Designing a nanobody against the chemotaxis protein CheW

Target, CheW from Nocardioides: MTPTTHLHASPTPWVPVDVQTQYCTFAVDGLLFGVPITQVQEVLRWQPLTPVPLASEQVRGLLNLRGQIVTAVCLRRCLGRPFPDDGDPPLNVVVRSAGEAVSLLVDEVGDVVDTAGHELLPAPANLPAPVRDLLQGVVALPEAILLVLDVDRTVGVPLENPAGGTP

Starting nanobody, numbered sequentially along the chain: QVQLVESGGGLVQPGGSLRLSCAASGIFVRLFPRGWYRQAPGKQRELVARSKSRGSAEYADSVKGRFTISRDNDKSTVYLQMNSLKPEDTAVYYCNIINLGLGPPFQQESWGQGTQVTVSS

Predicted structure:
């Protein structure tokens, strides 16, 4: 019998949010994005969506995830980009925001990347405003710029575009 | 820092076939479009084929129906299958990748060193 309690008698492990450096990466329209892995529930291949009448243009439909109904949001449209012209179905990056799951529809899903040793910087001024406004910041990596998406802002905007203000 | 290595060039008779490969290093390379360009002596480099991020492809009119761009399953290597080769396909073939950089232009290109394709009787 191996008493494992003393292996875990030490303090519970923790991961402070301000030192989180691991991101799920994905591409949309030639841009490399990242979301902290703590905000990602899962990645899925394309699934047929149930249409949502009168939804904002960013909402592509609903998907059934093990009995939960999850809104699928087209990240291209959130960024002010046209729909893909190649016809390939998008992939799902299911993120959590405010306790709810939302699927971001993306072009490609990359590996988890650790950005330790690289600073989160303000988004460059030469990014188009629709892209820049959805970012928490950027990380300059040796091979690419990682655009760190602000998940809550991104999914909150698609849920009610014309809220309180007249466009 | 992205490195691209082309291979598969050579001498072939008209009507023959070759398959070019472009191996890419880097953890993000499979997420970005890769393309094949060619440059004949005294001419400008021109697009031959581009594989978009989701698997669709774009081709120059002069090669449509004869050339096919593809990727391996892990998408680190991109291929150009060239069939029904003609003398006018003779050129140095380069692969490239568009990747992101800070500052203008926002998107930057990285190129391989090229592989020679010669089509002659």
């Amino acid at each position: 019998m191996t008493p494992t309690t003393h292996l875990h008698a030490s303090p519970t492990p923790w991961v402070p949010v301000d030192v989180q450096t691991q991101y799920c990466t994905f591409a949309v329209d030639g841009l490399l994005f990242g979301v902290p892995i703590t905000q990602v529930q899962e990645v899925l291949r394309w699934q047929p969506l149930t249409p949502v009448p009168l939804a904002s243009e960013q909402v592509r439909g609903l998907l059934n995830l093990r009995g939960q109904i999850v809104t699928a949001v087209c990240l291209r449209r959130c960024l002010g980009r046209p729909f893909p012209d190649d016809g390939d179905p998008p992939l799902n990056v299911v993120v959590r925001s405010a306790g709810e799951a939302v699927s971001l529809l993306v072009d490609e899903v990359g590996d988890v990347v650790d950005t330790a040793g690289h600073e989160l910087l303000p988004a460059p001024a030469n990014l188009p405003a629709p892209v820049r406004d959805l970012l928490q910041g950027v990380v300059a990596l040796p091979e690419a710029i990682l655009l760190v998406l602000d998940v809550d802002r991104t999914v909150g905007v698609p849920l009610e575009n014309p809220a309180g203000g007249t466009p | 820092q992205v490195q691209l290595v082309e291979s598969g060039g050579g001498l072939v008779q008209p009507g023959g076939s070759l398959r070019l490969s472009c191996a890419a290093s880097g953890i993000f390379v499979r997420l970005f479009p890769r393309g094949w360009y060619r440059q004949a002596p005294g001419k400008q480099r021109e697009l031959v084929a581009r594989s978009k991020s989701r698997g669709s492809a774009e081709y120059a009119d002069s090669v449509k129906g004869r050339f096919t761009i593809s990727r391996d399953n892990d998408k680190s290597t991109v291929y150009l299958q060239m069939n029904s080769l003609k003398p006018e396909d003779t050129a140095v073939y380069y692969c490239n990748i568009i990747n992101l950089g800070l500052g203008p232009p926002f998107q930057q290109e990285s190129w391989g060193q090229g592989t020679q394709v010669t089509v002659s009787s």

All structures and binding outcomes here are computed predictions, and none has been measured experimentally.

1. The first candidate carries Leu102→Phe/Gln108→Tyr in CDR3. Leu102 rests against target Ile145, while Gln108 has no steady partner. The pair is predicted to strengthen binding greatly, and this becomes the current lead. Phe102 packs against target Leu31, Arg81, Leu127 and Pro128, and Tyr108 meets target Ala144 and hydrogen-bonds to the backbone of Ile145. Rings plausibly suit this largely nonpolar surface, though neither substitution can be credited alone.

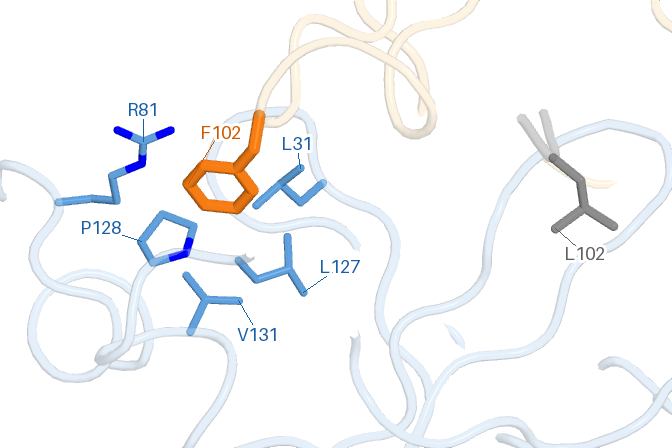
Leu102→Phe near target Leu31, Arg81, Leu127 and Pro128, with the old side chain overlaid in gray, the new one in orange and target residues in blue. Dashes in these pictures mark polar contacts in a single prediction; the text counts only contacts that most of the models share.

2. Gly26→Ser/Phe32→Trp alters CDR1, where Gly26 grazes target Glu143 and Phe32 lightly touches target Glu143 and Ala144. The candidate comes out far behind in the prediction. No reliable complex emerges, so we can only suggest that the loop needs glycine's flexibility or lacks room for tryptophan.

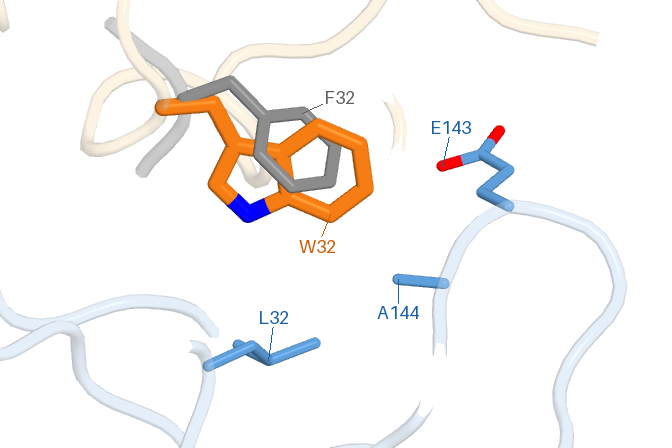
Phe32→Trp overlaid on the earlier pose, beside target Leu32, Glu143 and Ala144.

3. Arg54→Lys/Ser56→Pro takes us to CDR2. Arg54 forms a salt bridge with target Asp107, hydrogen-bonds to the Asp88 backbone and lies against Pro84 and Pro90, while Ser56 hydrogen-bonds to target Asp86. The modelled interaction gets much weaker. Lys54 keeps the backbone bond but loses the salt bridge, and Pro56 only brushes target Asp86. Proline has neither a hydroxyl nor a backbone NH, so lost polar bonds at either position may be responsible.

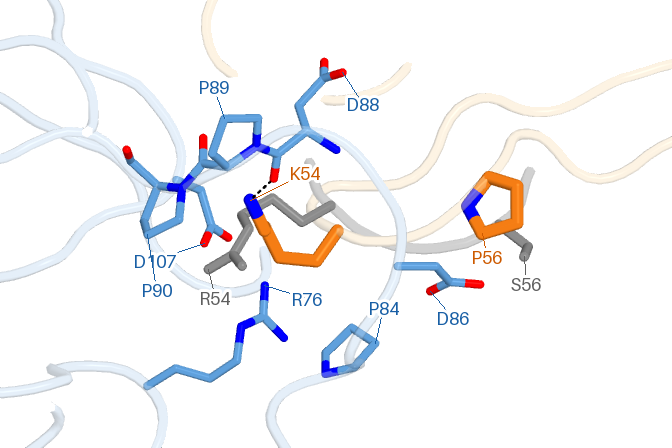
Arg54→Lys/Ser56→Pro with target Pro84, Asp86, Asp88, Pro90 and Asp107.

4. In Gly55→Asn/Gly101→Arg, two glycines acquire side chains. Gly55 in CDR2 shares a backbone hydrogen bond with target Asp86, and Gly101 in CDR3 makes no lasting contact. This is computed to be highly unfavorable. The binder cannot be placed with confidence, perhaps because one loop depends on a shape that glycine adopts easily.

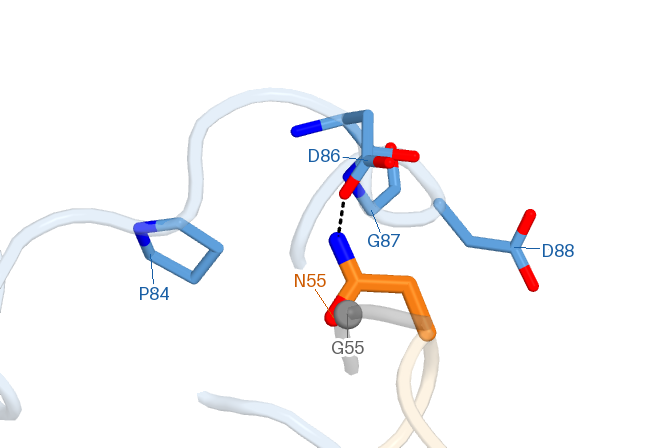
Gly55→Asn beside target Pro84, Asp86, Gly87 and Asp88.

5. Gly26→Ala/Ser53→Glu changes two marginal contacts: Gly26 with target Glu143, and CDR2's Ser53 with target Asp107 and Glu108. The candidate is expected to be a much weaker binder, and its position is uncertain. Glutamate could be repelled by the two target acids, although losing Gly26 may also matter.

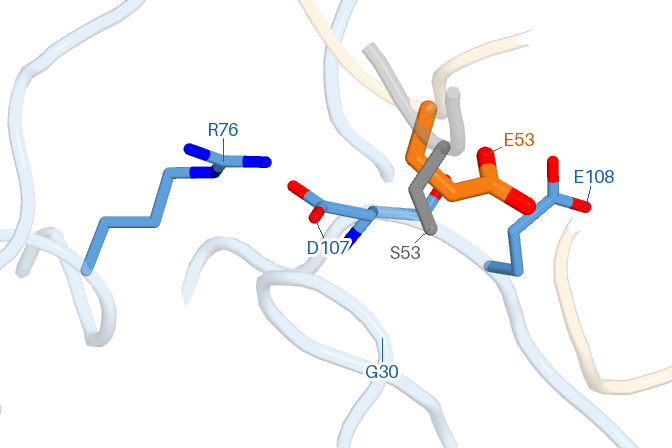
Ser53→Glu overlaid on the earlier pose, near target Arg76, Asp107 and Glu108.

6. Next is Ser56→Val/Phe102→Ile/Tyr108→Asn. Ser56 hydrogen-bonds to target Asp86, Phe102 covers the target patch around Leu31 and Leu127, and Tyr108 engages target Ala144 and Ile145. Together the substitutions are predicted to weaken binding. Val56 touches target Asp86 without hydrogen bonds, Ile102 no longer reaches target Arg81 or Pro128, and Asn108 holds no steady contact. These losses probably outweigh new packing around target Gly30.

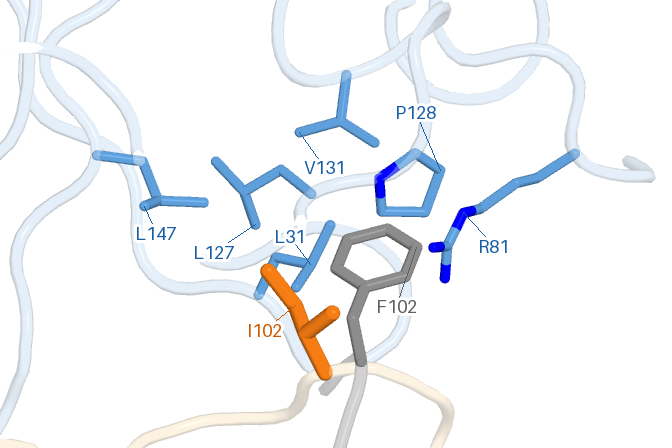
Phe102→Ile with target Leu31, Arg81, Leu127 and Pro128.

7. Arg30→Met/Pro33→Ser returns to CDR1. Arg30 pairs with target Asp111, lies against Gly110 and hydrogen-bonds to the Val109 backbone, whereas binder Pro33 has no regular partner. The prediction puts this candidate far behind, without a dependable binding geometry. Methionine cannot replace arginine's charge or hydrogen-bond donors, a likely cost, and removing proline may also loosen the loop.

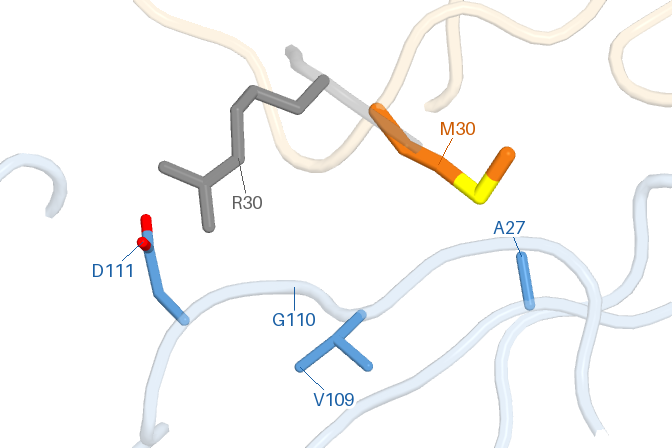
Arg30→Met beside target Val109, Gly110 and Asp111.

8. Consider Gly26→Pro/Asn99→Gln/Phe102→Trp. Gly26 and CDR3's Asn99 skim target Glu143 and Gly30, respectively, and Phe102 sits on target Leu31, Arg81, Leu127 and Pro128. The combination is computed to be very unfavorable. With no trustworthy complex to inspect, a backbone restricted by proline and an oversized ring are only possible explanations.

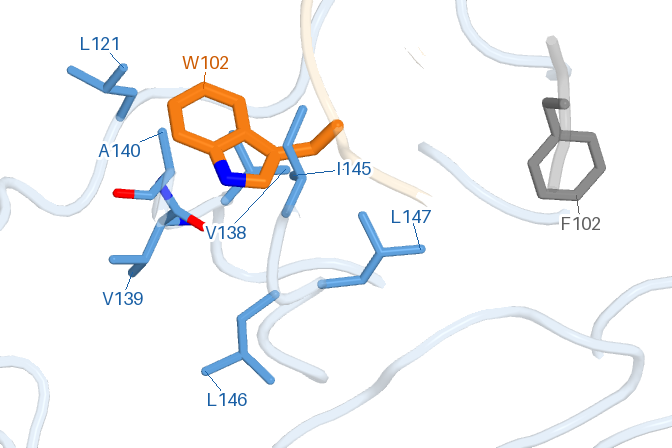
Phe102→Trp overlaid on the earlier pose, with target residues including Val138, Ile145 and Leu147.

9. Lys52→Ser/Leu100→Pro/Phe102→Leu spans CDR2 and CDR3. Neither Lys52 nor Leu100 touches the target steadily, and Phe102 occupies the patch just described. This candidate is expected to be a stronger binder and becomes the current lead. Ser52 hydrogen-bonds to target Asp88, Pro100 makes no stable contact, and Leu102 retains target Leu31 and Pro128. In CDR1, Phe28 gains target Thr25, and Phe32 gains target Ala27 and Gly30. A short hydroxyl side chain may suit the acidic loop, and proline may stiffen CDR3. Position 102 evidently needs no ring in this setting, which hints that Tyr108 mattered in the first candidate.

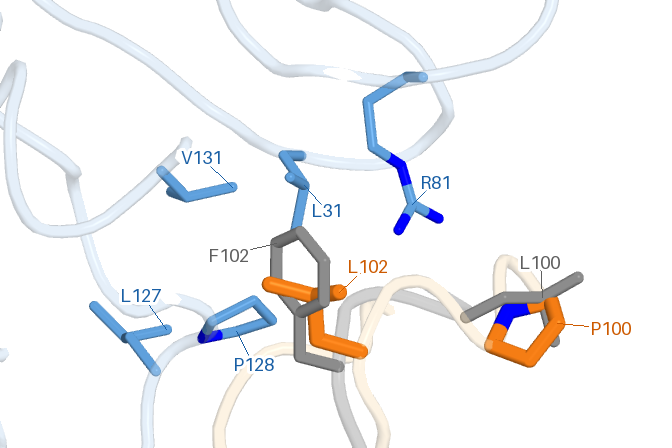
Leu100→Pro/Phe102→Leu with target Leu31, Arg81, Leu127 and Pro128.

10. Val29→Ala/Ala57→Thr/Gln107→Gly changes one residue in each CDR, none in steady contact with CheW. The modelled interaction gets far weaker. The replacements make no steady contacts either, while other binder residues lose packing against target Gly30, Val109 and Val113. The contacts do not readily explain so large an effect.

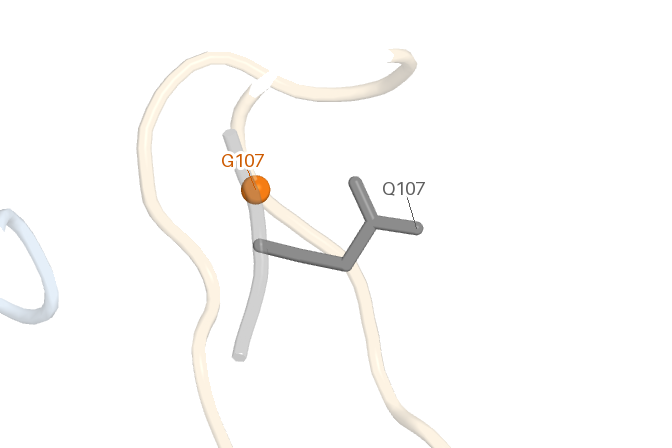
Gln107→Gly, with no target residue close enough to draw.

11. Arg34→Met/Ala57→Thr, in CDR1 and CDR2, also replaces residues without a regular target partner. It is predicted to weaken binding sharply, leaving no well-defined complex. The cause may lie within the nanobody's own structure. Thr57 is shared with the previous candidate, which makes it a suspect without isolating it.

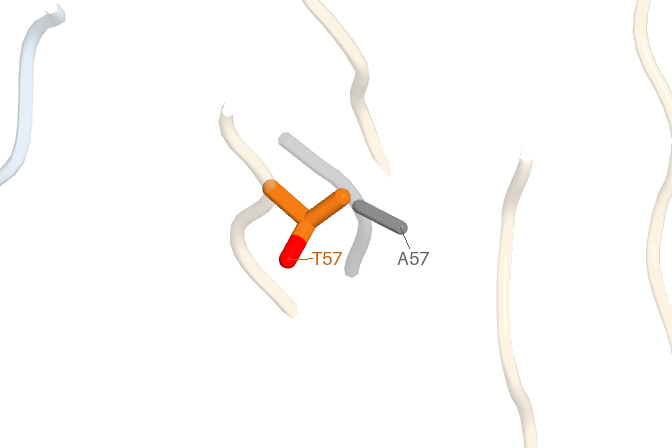
Ala57→Thr, with no target residue within drawing distance.

12. Val29→Ala/Ile98→Gly shortens side chains in CDR1 and CDR3, neither of which consistently touches the target. The candidate comes out ahead in the prediction and is now the current lead. Ala29 just grazes target Glu143, and Gly98 has no steady partner. Elsewhere, binder Gln1 gains a backbone hydrogen bond with target Pro142, and binder Phe32 settles against target Leu31 and Leu32. Less bulk may let the loops seat differently. Both Ala29 and the packing losses of candidate 10 recur here, so that earlier setback more likely involves Thr57 or Gly107.

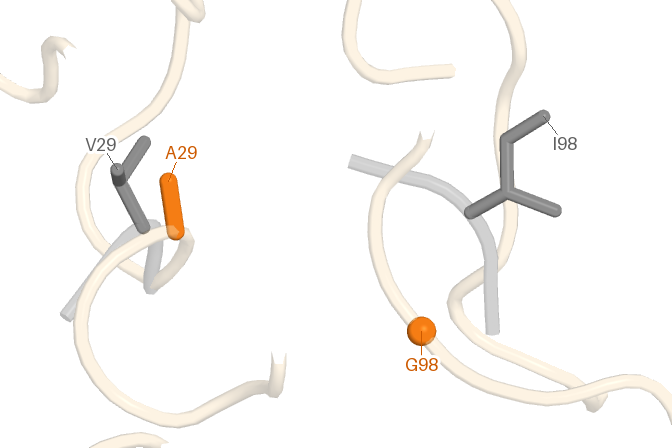
Val29→Ala/Ile98→Gly, with no target residue near enough to show.

13. Gly26→Gln/Leu31→Val lies within CDR1. Gly26 brushes target Glu143, and binder Leu31 rests on the target strand at Glu108 and Gly110. The pair is computed to be strongly unfavorable, with no convincing placement on CheW. Valine may be too short to reach the strand. Alternatively, since every candidate replacing Gly26 has fared badly, the loop may need glycine there.

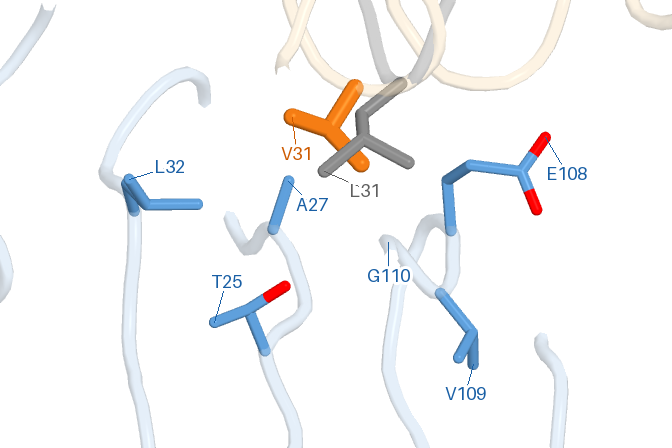
Binder Leu31→Val near target Glu108, Val109 and Gly110.

14. The substitutions here are Ser52→Ala/Phe106→Glu. Ser52 touches target Asp86 and hydrogen-bonds to Asp88, while Phe106 in CDR3 lies against target Pro124, Asn126 and Leu127. A far weaker binder is expected, and the complex is poorly defined. Alanine removes the bonding hydroxyl and glutamate brings charge to a mostly nonpolar patch, so either could be costly.

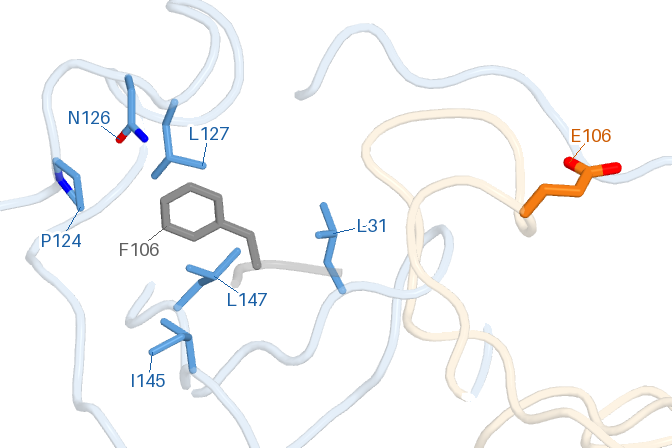
Phe106→Glu overlaid on the earlier pose, beside target Pro124, Asn126 and Leu127.

15. Leu31→Tyr/Ser56→Gly/Asn99→Asp involves all three loops. Binder Leu31 contacts target Glu108 and Gly110, Ser56 now hydrogen-bonds to target Asp88, and Asn99 skims target Asp29 and Gly30. The modelled interaction gets much weaker, and no reliable arrangement is found. Tyrosine may crowd the strand, glycine gives up a hydroxyl, and aspartate could be repelled by target Asp29.

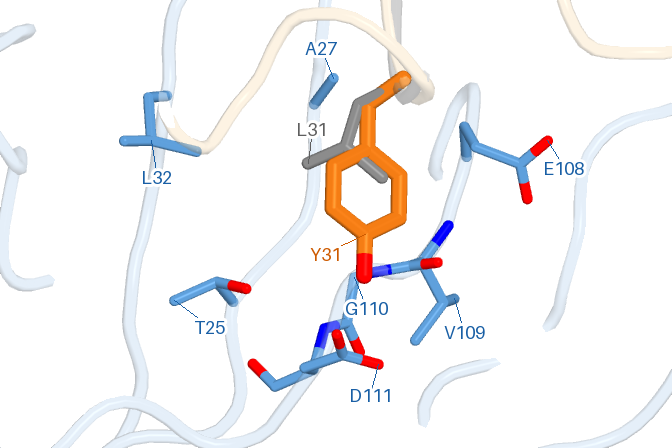
Binder Leu31→Tyr overlaid on the earlier pose, near target Glu108, Val109 and Gly110.

16. Take Phe28→His/Leu31→Thr/Leu102→Ile. Phe28 in CDR1 nestles among target Thr25, Leu32, Val113, Leu141 and Glu143. Binder Leu31 meets target Glu108 and Gly110, and Leu102 meets target Leu31, Arg81 and Pro128. This candidate comes out far behind in the prediction, with its contacts uncertain. Making two nonpolar CDR1 side chains more polar probably harms their packing, though isoleucine's different branching could contribute.

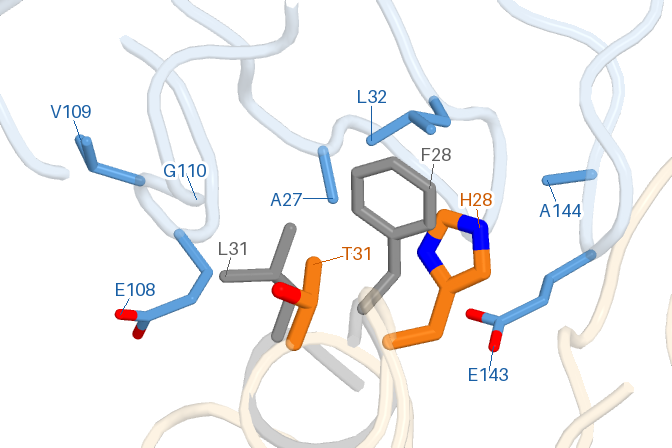
Phe28→His/Leu31→Thr with target Leu32, Glu108, Gly110 and Glu143.

The best design overall is candidate 12, predicted to bind far more strongly than the starting nanobody. It carries Val29→Ala/Lys52→Ser/Ile98→Gly/Leu100→Pro/Gln108→Tyr, with position 102 back at leucine, and its interface is modelled with confidence.

Final sequence: QVQLVESGGGLVQPGGSLRLSCAASGIFARLFPRGWYRQAPGKQRELVARSSSRGSAEYADSVKGRFTISRDNDKSTVYLQMNSLKPEDTAVYYCNIGNPGLGPPFQYESWGQGTQVTVSS

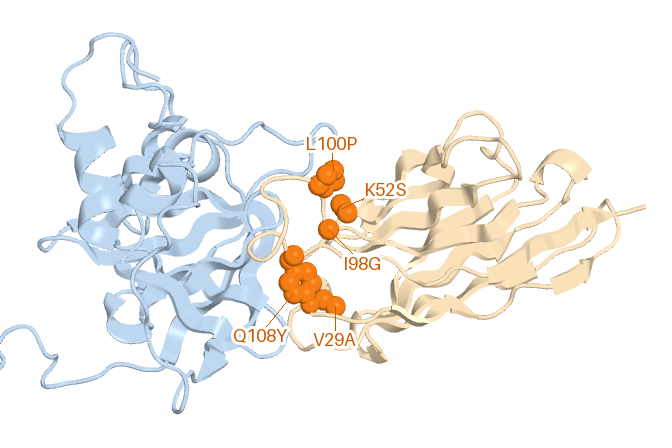
The final complex, with CheW in pale blue, the nanobody in pale orange and side chains that differ from the start as orange spheres.

What does CheW want from a binder? In CDR1, the predictions favor nonpolar side chains against the target's strands: Phe28 at target Leu32, Val113 and Leu141, Phe32 at target Ala27, Leu31 and Leu32, and binder Leu31 at target Glu108 and Gly110. Beside them, Arg30 supplies a positive charge for target Asp111.

In CDR2, they favor hydrogen-bond donors facing an acidic surface. Ser52 and Ser56 bond to target Asp88, Ser53 to target Glu108, and Arg54 to the target backbone at Pro89 and Asp107. In CDR3, they favor hydrophobic Leu102 and Phe106 along the target loop from Pro124 to Pro128. Tyr108 combines packing on target Ala144 with a hydrogen bond to Glu143, and binder Gln107 bonds to the target backbone at Asp29 and Gly30.

The predictions disfavor candidates that make the nonpolar contacts polar, remove these donors, place acids beside target acids, replace binder Gly26 or introduce Thr57. Residues with little direct contact also appear to matter, possibly by shaping the loops. Because every candidate combines substitutions, each preference at a single position remains an inference.